Changing a nanobody against an AefR-like repressor

The target is the AefR-like transcriptional repressor from Chelatococcus asaccharovorans: MFLQRAVIGVVPRFPAIGAAIFESGPRALTERLAKLLAEAHEAGRLRVANPALAAVQFLSIVRGDLDIRGLLLPATPPRRAEIDAQIEAAIELFLHFYGPSEP

The starting binder is a nanobody, numbered sequentially along its chain: QVQLVESGGGSVQAGGSLRLSCAASGTTASLFAMGWFRQAPGKEREGVAALILVFEYPYYADSVKGRFTVSLDNAKNTVYLQMNSLKPEDTALYYCAAVRGYIRGPLDPSKYRYWGQGTQVTVSA

Here is the predicted structure of the unmutated complex.
């Protein structure tokens, strides 16, 4: 659920990708993201030597501890603003390392 | 070389809608971000909305959140700005801009290298 916005932003304009997270599980999502990152690398939009590893890293920083909080603290769900801030921070962290270096 | 051509500006009454388009041409494959900026008379150019292209991840100025939507059509190399619930304060010359390298602060106009000529948006009370 909390990954849907980041995934929609990474995978161009397919709301069905959000549904695929729900139905296909994390391995299918990771593989699709790795493919997108590899394509972005070839296009020069990113510098990604290992797309499979980068996909795992991206999903890990986007998720943070939200899965475990949902399990352990079900009465205190994260607020929308907190989820948004976490996604933005994850994107910034990821792009700082994997973003293009040329001006 | 990247060329940016804006279109879709015009005059509308308060509460109305407009959709701006920015067609990018040239060596666009390595663009990192594209954004919309505006400048009203007597004011500094300010960021309105921007898109990190690889993620299609949007950023919005607080003054336009919930009213404006930025989007990308990859097939046409075109970024759109859908402007709803327009207010007279939105009156400005709107520019499209783009940049190749990673930037922090995608709404900061000083970070962008390529600029369009601008399209006028006028919102009357």

Every structure and outcome here is a model's prediction, plausible but unverified by measurement.

The first baseline is the starting design, which has no settled pose and so no dependable contacts. Does Y59F, in its CDR2, give it better predicted affinity?

No, poorer predicted affinity. Removing the tyrosine's hydroxyl leaves the binder still unplaced, so contacts cannot explain the drop.

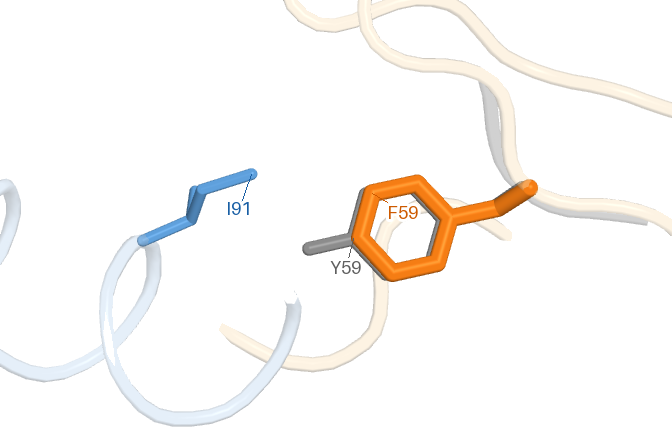
Binder change Y59F near target I91, with the old side chain gray, the new one orange and target residues blue. Each close-up shows one of several predicted models, with close polar atoms joined by dashes; the description keeps to bonds found in a majority of the models.

Would A29S in CDR1 with F55I in CDR2, neither position having a known contact, be considered affinity-maturing in the model?

No, the pair erodes predicted affinity. The pose remains uncertain, and neither change can be singled out.

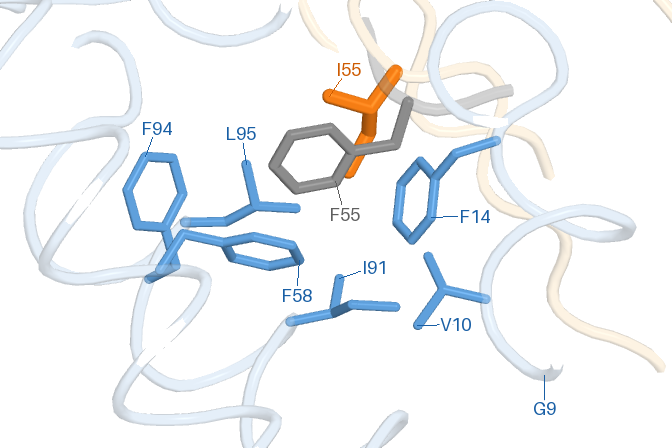
Binder change F55I among target F14, F58, I91, F94 and L95.

Binder F32, in CDR1, likewise has no dependable contact. F32I: good idea or bad idea for predicted binding?

Good idea: predicted affinity rises sharply. The binder now takes a definite pose, with I32 against target L95. A smaller, branched hydrophobic side chain probably fits where the ring could not. F32I enters the baseline.

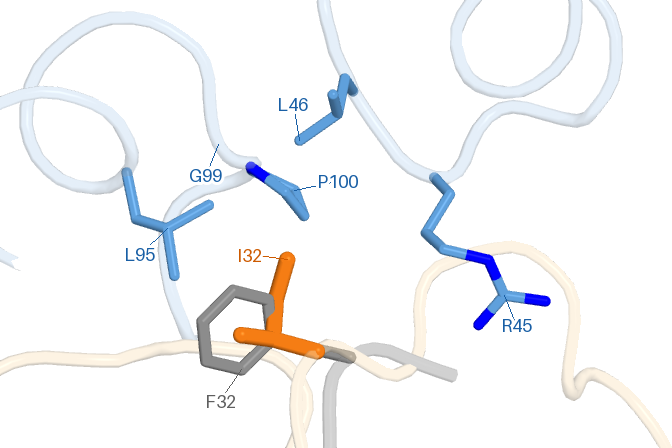
Binder change F32I with target R45, L46, L95 and P100.

Binder A29 rests against target A43, and V54 in CDR2 against target L46. Does the A29S and V54I variant lose or gain predicted affinity?

Neither gain nor loss. S29 makes a backbone hydrogen bond to target R45, and the longer I54 reaches R45 as well as L46. These additions bring no clear net benefit, and the baseline stands.

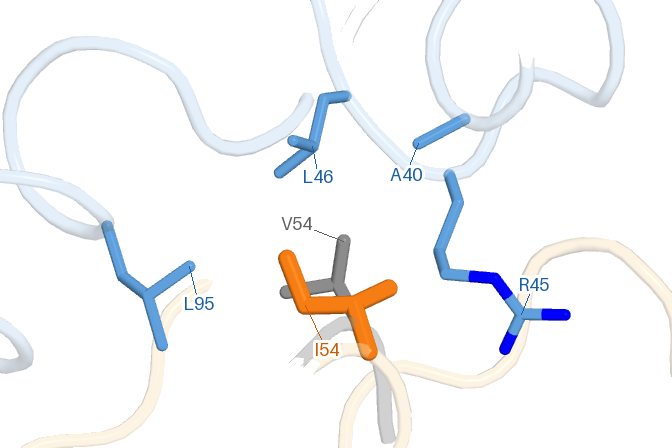
Binder change V54I with target A40, R45, L46 and L95.

Binder I52, in CDR2, lies against target I91 and L95, while G101 in CDR3 only grazes target P100. Which direction does predicted binding move with I52Y and G101H?

Downward. Y52 keeps the same partners, H101 reaches target E102, and binder T28, V54 and F55 add contacts, so lost contact is not the explanation. Tyrosine may be too bulky or polar for that aliphatic patch, though either change could be responsible.

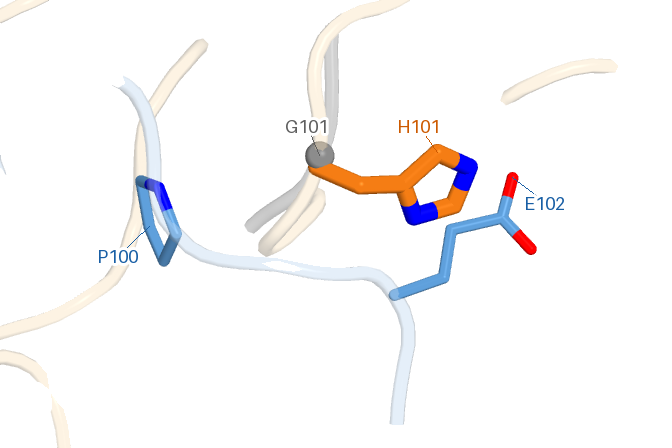
Binder change G101H with target P100 and E102.

Binder F55 sits among target F14, F58, I91 and F94, and Y102 in CDR3 leans on target E92 and L95. Do F55P and Y102D give better predicted affinity than the baseline has?

No, far poorer, and the model can no longer place the binder. Proline removes a ring from a hydrophobic pocket and constrains the backbone, while aspartate brings negative charge near target E92. Either could be damaging.

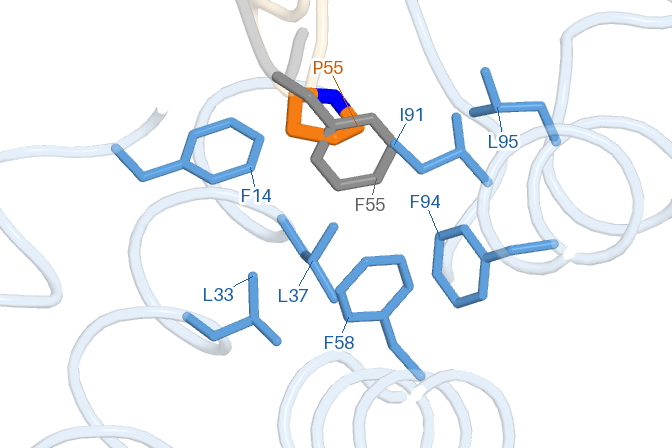
Binder change F55P among target F14, L37, F58, I91 and F94.

The next trial changes the same pocket residue, binder F55, and R104 in CDR3, which touches target E92 and forms a salt bridge with it. Would F55M with R104H be expected to mature affinity?

No, predicted affinity erodes severely and the pose becomes uncertain. Methionine is hydrophobic but lacks a flat ring, and histidine is shorter than arginine and mostly uncharged. Pocket and salt bridge may both suffer.

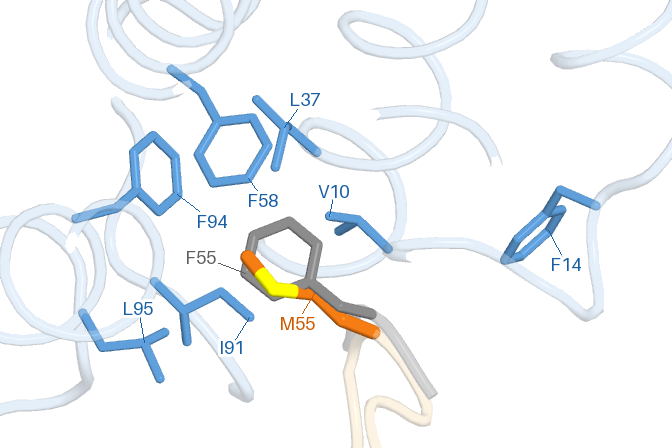
Binder change F55M among target F14, F58, I91 and F94.

Binder A29 still touches target A43, and G101 still brushes target P100. Is A29S with G101Y a good idea or a bad one for modelled binding?

A good one: predicted affinity rises. S29 stays against target A43 and hydrogen-bonds to its backbone, while Y101 lies along target E102 and P103. Binder I32 also gains target R45, and F55 gains L95. The tyrosine plausibly covers loop surface that glycine left bare, but neither change is tested alone. Both join the baseline.

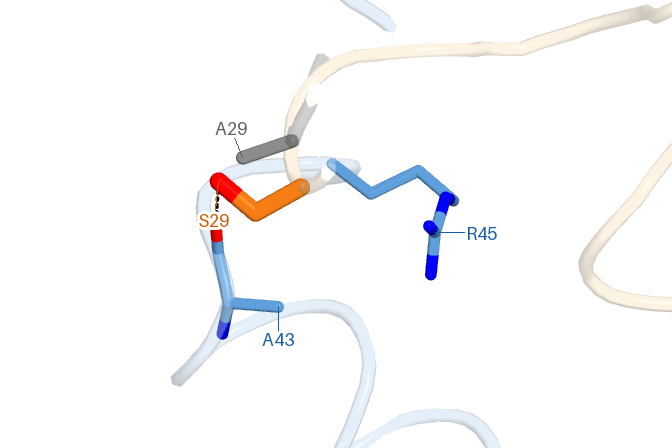
Binder change A29S with target A43 and R45.

Binder S30, in CDR1, skims target A43, G44 and R45, and Y102 contacts target E92 and L95. Does the variant with S30W and Y102K lose or gain predicted affinity?

It loses predicted affinity. W30 touches target P100, and K102 exchanges the tyrosine's partners for target H96. Binder S29 loses its hydrogen bond to target A43 and I32 loses R45, suggesting that the large tryptophan displaces CDR1.

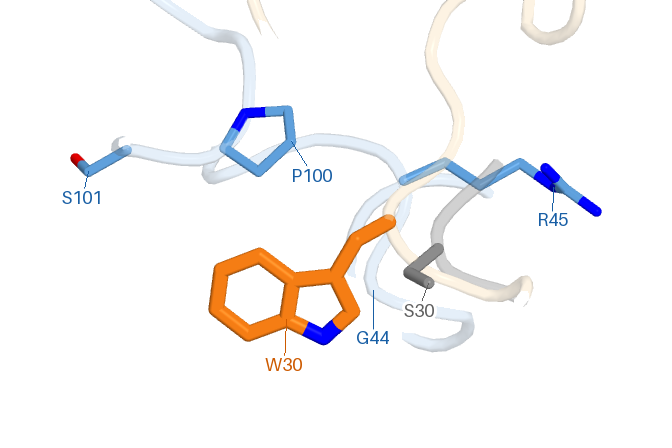
Binder change S30W with target G44, R45, P100 and S101.

In CDR2, binder Y57 touches target R13, F14, I87, E88 and I91 and hydrogen-bonds to E88, which Y59 also touches. Which way does predicted binding move with Y57Q and Y59P?

Steeply downward, with no reliable pose left. Two rings leave the target's helix together, and proline may also distort the binder's backbone.

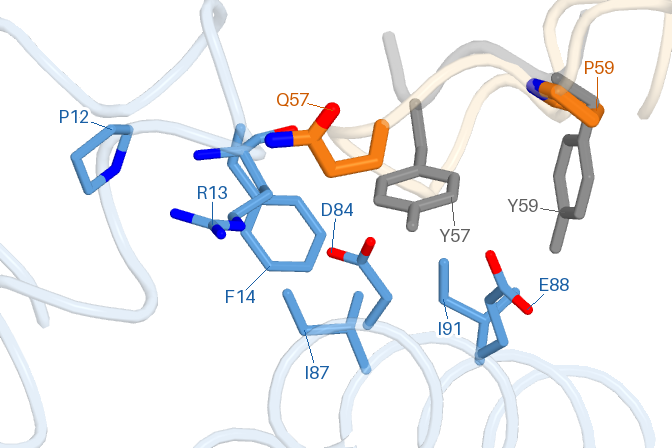
Binder changes Y57Q and Y59P, overlaid on the baseline's pose, with target R13, F14, I87, E88 and I91.

Does Y57F alone, at the binder tyrosine that covers that patch and hydrogen-bonds to target E88, give better predicted affinity?

No, poorer. F57 retains target R13, I87, E88 and I91 but loses the hydrogen bond and the contact with F14. Since only the hydroxyl is removed, its bond to E88 very likely contributes.

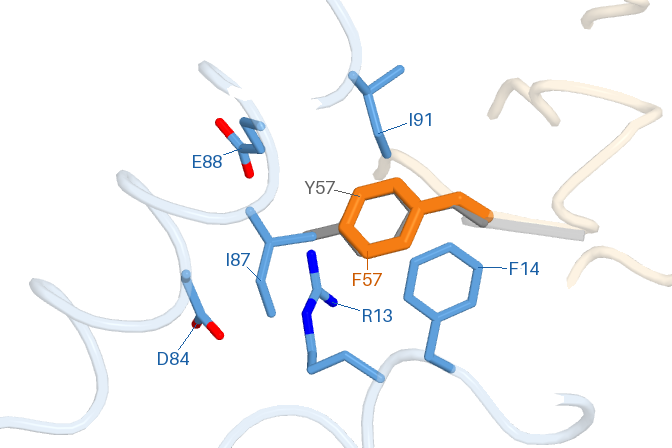
Binder change Y57F with target R13, F14, I87, E88 and I91.

Binder Y59 rests on target E88, and R104 pairs with target E92. Would Y59W with R104I count as affinity-maturing in the model?

No, it erodes predicted affinity. W59 adds target I91, but I104 hardly reaches E92 and cannot form a salt bridge. Elsewhere, binder I52, V54 and F55 gain hydrophobic contacts, while I32 loses target R45 and P100 and F55 loses L95. The missing charge pair is a likely cost, although the wider shift may matter too.

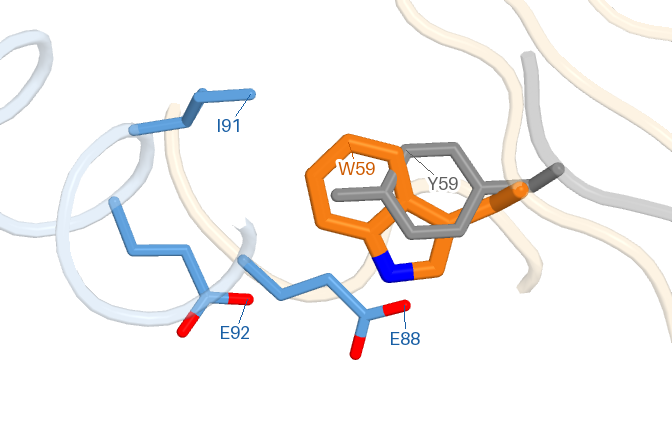
Binder change Y59W with target E88, I91 and E92.

Binder S30 lightly touches target A43, G44 and R45, and Y102 lies against target E92 and L95. S30T with Y102R: good idea or bad idea for predicted binding?

Good idea, as predicted affinity climbs. T30 settles against target G44. R102 runs along target L95, H96, G99 and P100, hydrogen-bonding to the H96 backbone and to S101, with a backbone-to-backbone bond to P100. Target L95 gains binder I52 and loses F55. Arginine's reach and multiple donors seem to suit this helix end, where lysine made no such bonds, though T30 may share the credit. Both changes enter the baseline.

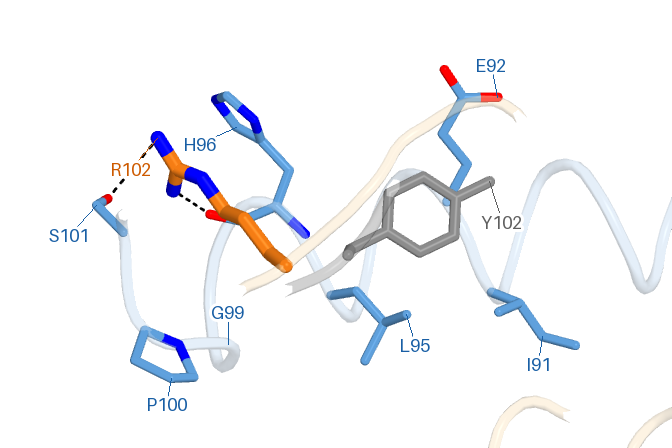
Binder change Y102R with target L95, H96, G99, P100 and S101.

Binder Y57 now covers target I87, E88 and I91, keeping its hydrogen bond to E88, and binder Y101 covers target S101, E102 and P103. Is the Y57A and Y101D variant predicted to lose or gain affinity?

It loses a great deal, and its placement becomes uncertain. Alanine gives up both ring and hydroxyl, while aspartate would probably be repelled by target E102.

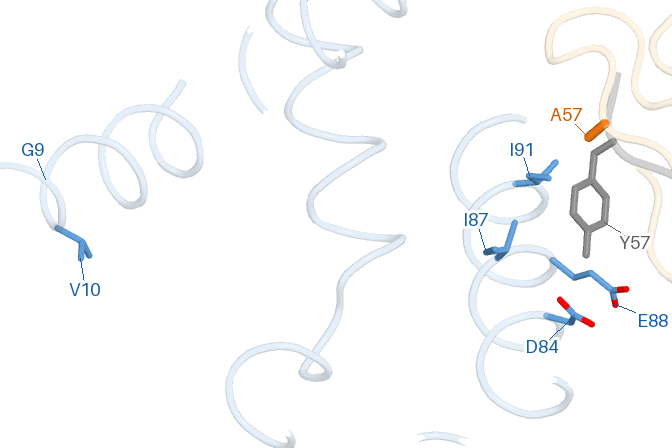
Binder change Y57A with target I87, E88 and I91.

Binder I32 contacts target R45 and P100, and R113 in CDR3 forms a salt bridge with target E102. Where does predicted binding go with I32S and R113N?

Far downward. Neither new residue holds a lasting contact. Binder T30 and Y101 pick up target P100, but S29 loses its backbone bond to target R45, T30 leaves G44 and I52 leaves L95. Short polar side chains apparently cannot replace the hydrophobic contact and the charge pair.

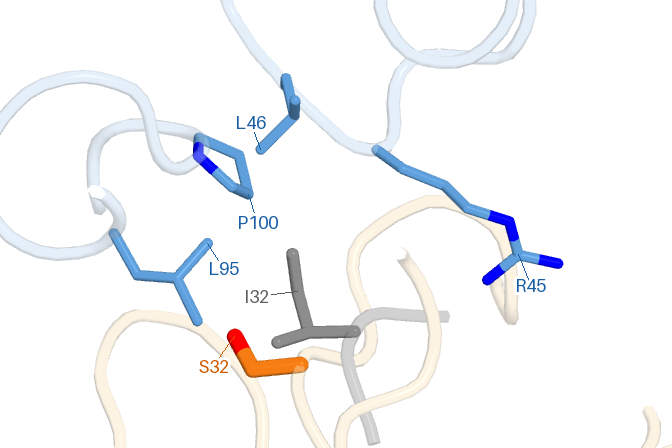
Binder change I32S with target R45, L46, L95 and P100.

Binder L53, in CDR2, just brushes target R45, while F55 nestles among target L33, F58, I91 and F94. Do L53F and F55Y improve on the baseline's predicted affinity?

No, it is much poorer, and no dependable pose remains. The added hydroxyl may be hard to bury in a nonpolar pocket, or the ring at binder position 53 may crowd the target's loop.

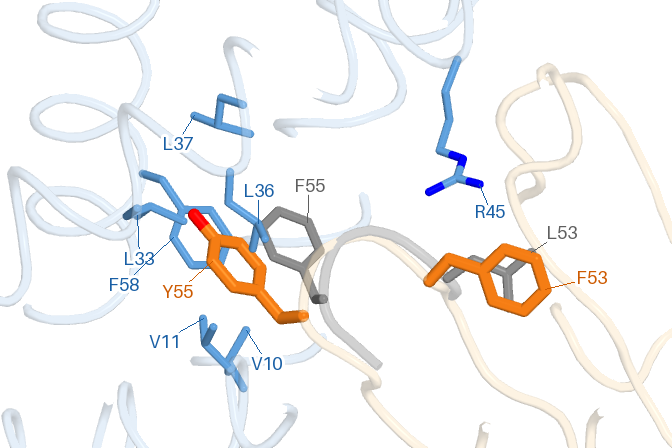
Binder changes F55Y and L53F, overlaid on the baseline's pose, with target L33, L36, L37, R45 and F58.

Binder F55 fills that same pocket, and R100 in CDR3 only grazes target P100. Would F55I with R100G be considered affinity-maturing in the model?

No, it erodes predicted affinity heavily. I55 keeps only target I91, so it probably underfills the pocket. G100 still grazes target P100, and binder R102 adds contact with target S101, but R113 loses its salt bridge to target E102. A more flexible CDR3 may add to the loss.

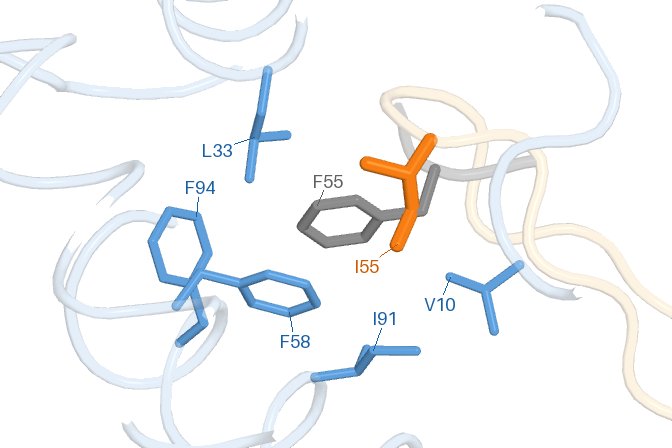
Binder change F55I among target L33, F58, I91 and F94.

The best design overall carries A29S, S30T, F32I, G101Y and Y102R, and has a well-defined modelled interface and far better predicted binding than the start: QVQLVESGGGSVQAGGSLRLSCAASGTTSTLIAMGWFRQAPGKEREGVAALILVFEYPYYADSVKGRFTVSLDNAKNTVYLQMNSLKPEDTALYYCAAVRYRIRGPLDPSKYRYWGQGTQVTVSA

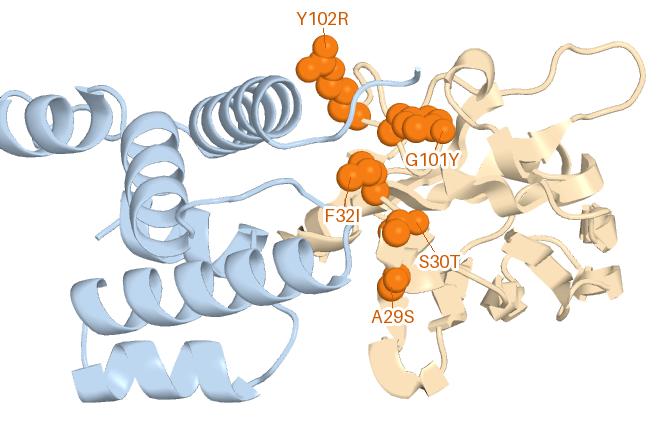
The final complex, with the target pale blue, the binder pale orange and side chains that differ from the start as orange spheres.

What does this target want from a binder? On its helices, the predictions favor a hydrophobic center: binder F55 among target L33, F58, I91 and F94, with I52 against I91 and L95 and V54 against the nearby loop residue L46. Every replacement of F55 fares worse, though always alongside another change. The target's acidic residues favor polar or positive partners: binder Y57 with its hydroxyl on E88 and Y59 beside it, R104 on E92 and R113 on E102.

At the target's A43 to R45 stretch, the predictions favor small side chains, binder S29 and T30, with backbone hydrogen bonds from S29 and L31. Binder I32 spans target R45 and P100, and isoleucine here in place of phenylalanine is the one gain traced to a single change. From target H96 to P103, they favor the hydrogen bonds of binder R102 and the broad ring of Y101.

They argue against removing the hydroxyl of binder Y57 and, less certainly because the changes come in pairs, against aspartate near the target's glutamates, proline in CDR2, bulk at binder position 30 and giving up either salt bridge. Extra contacts alone do not ensure better predicted binding.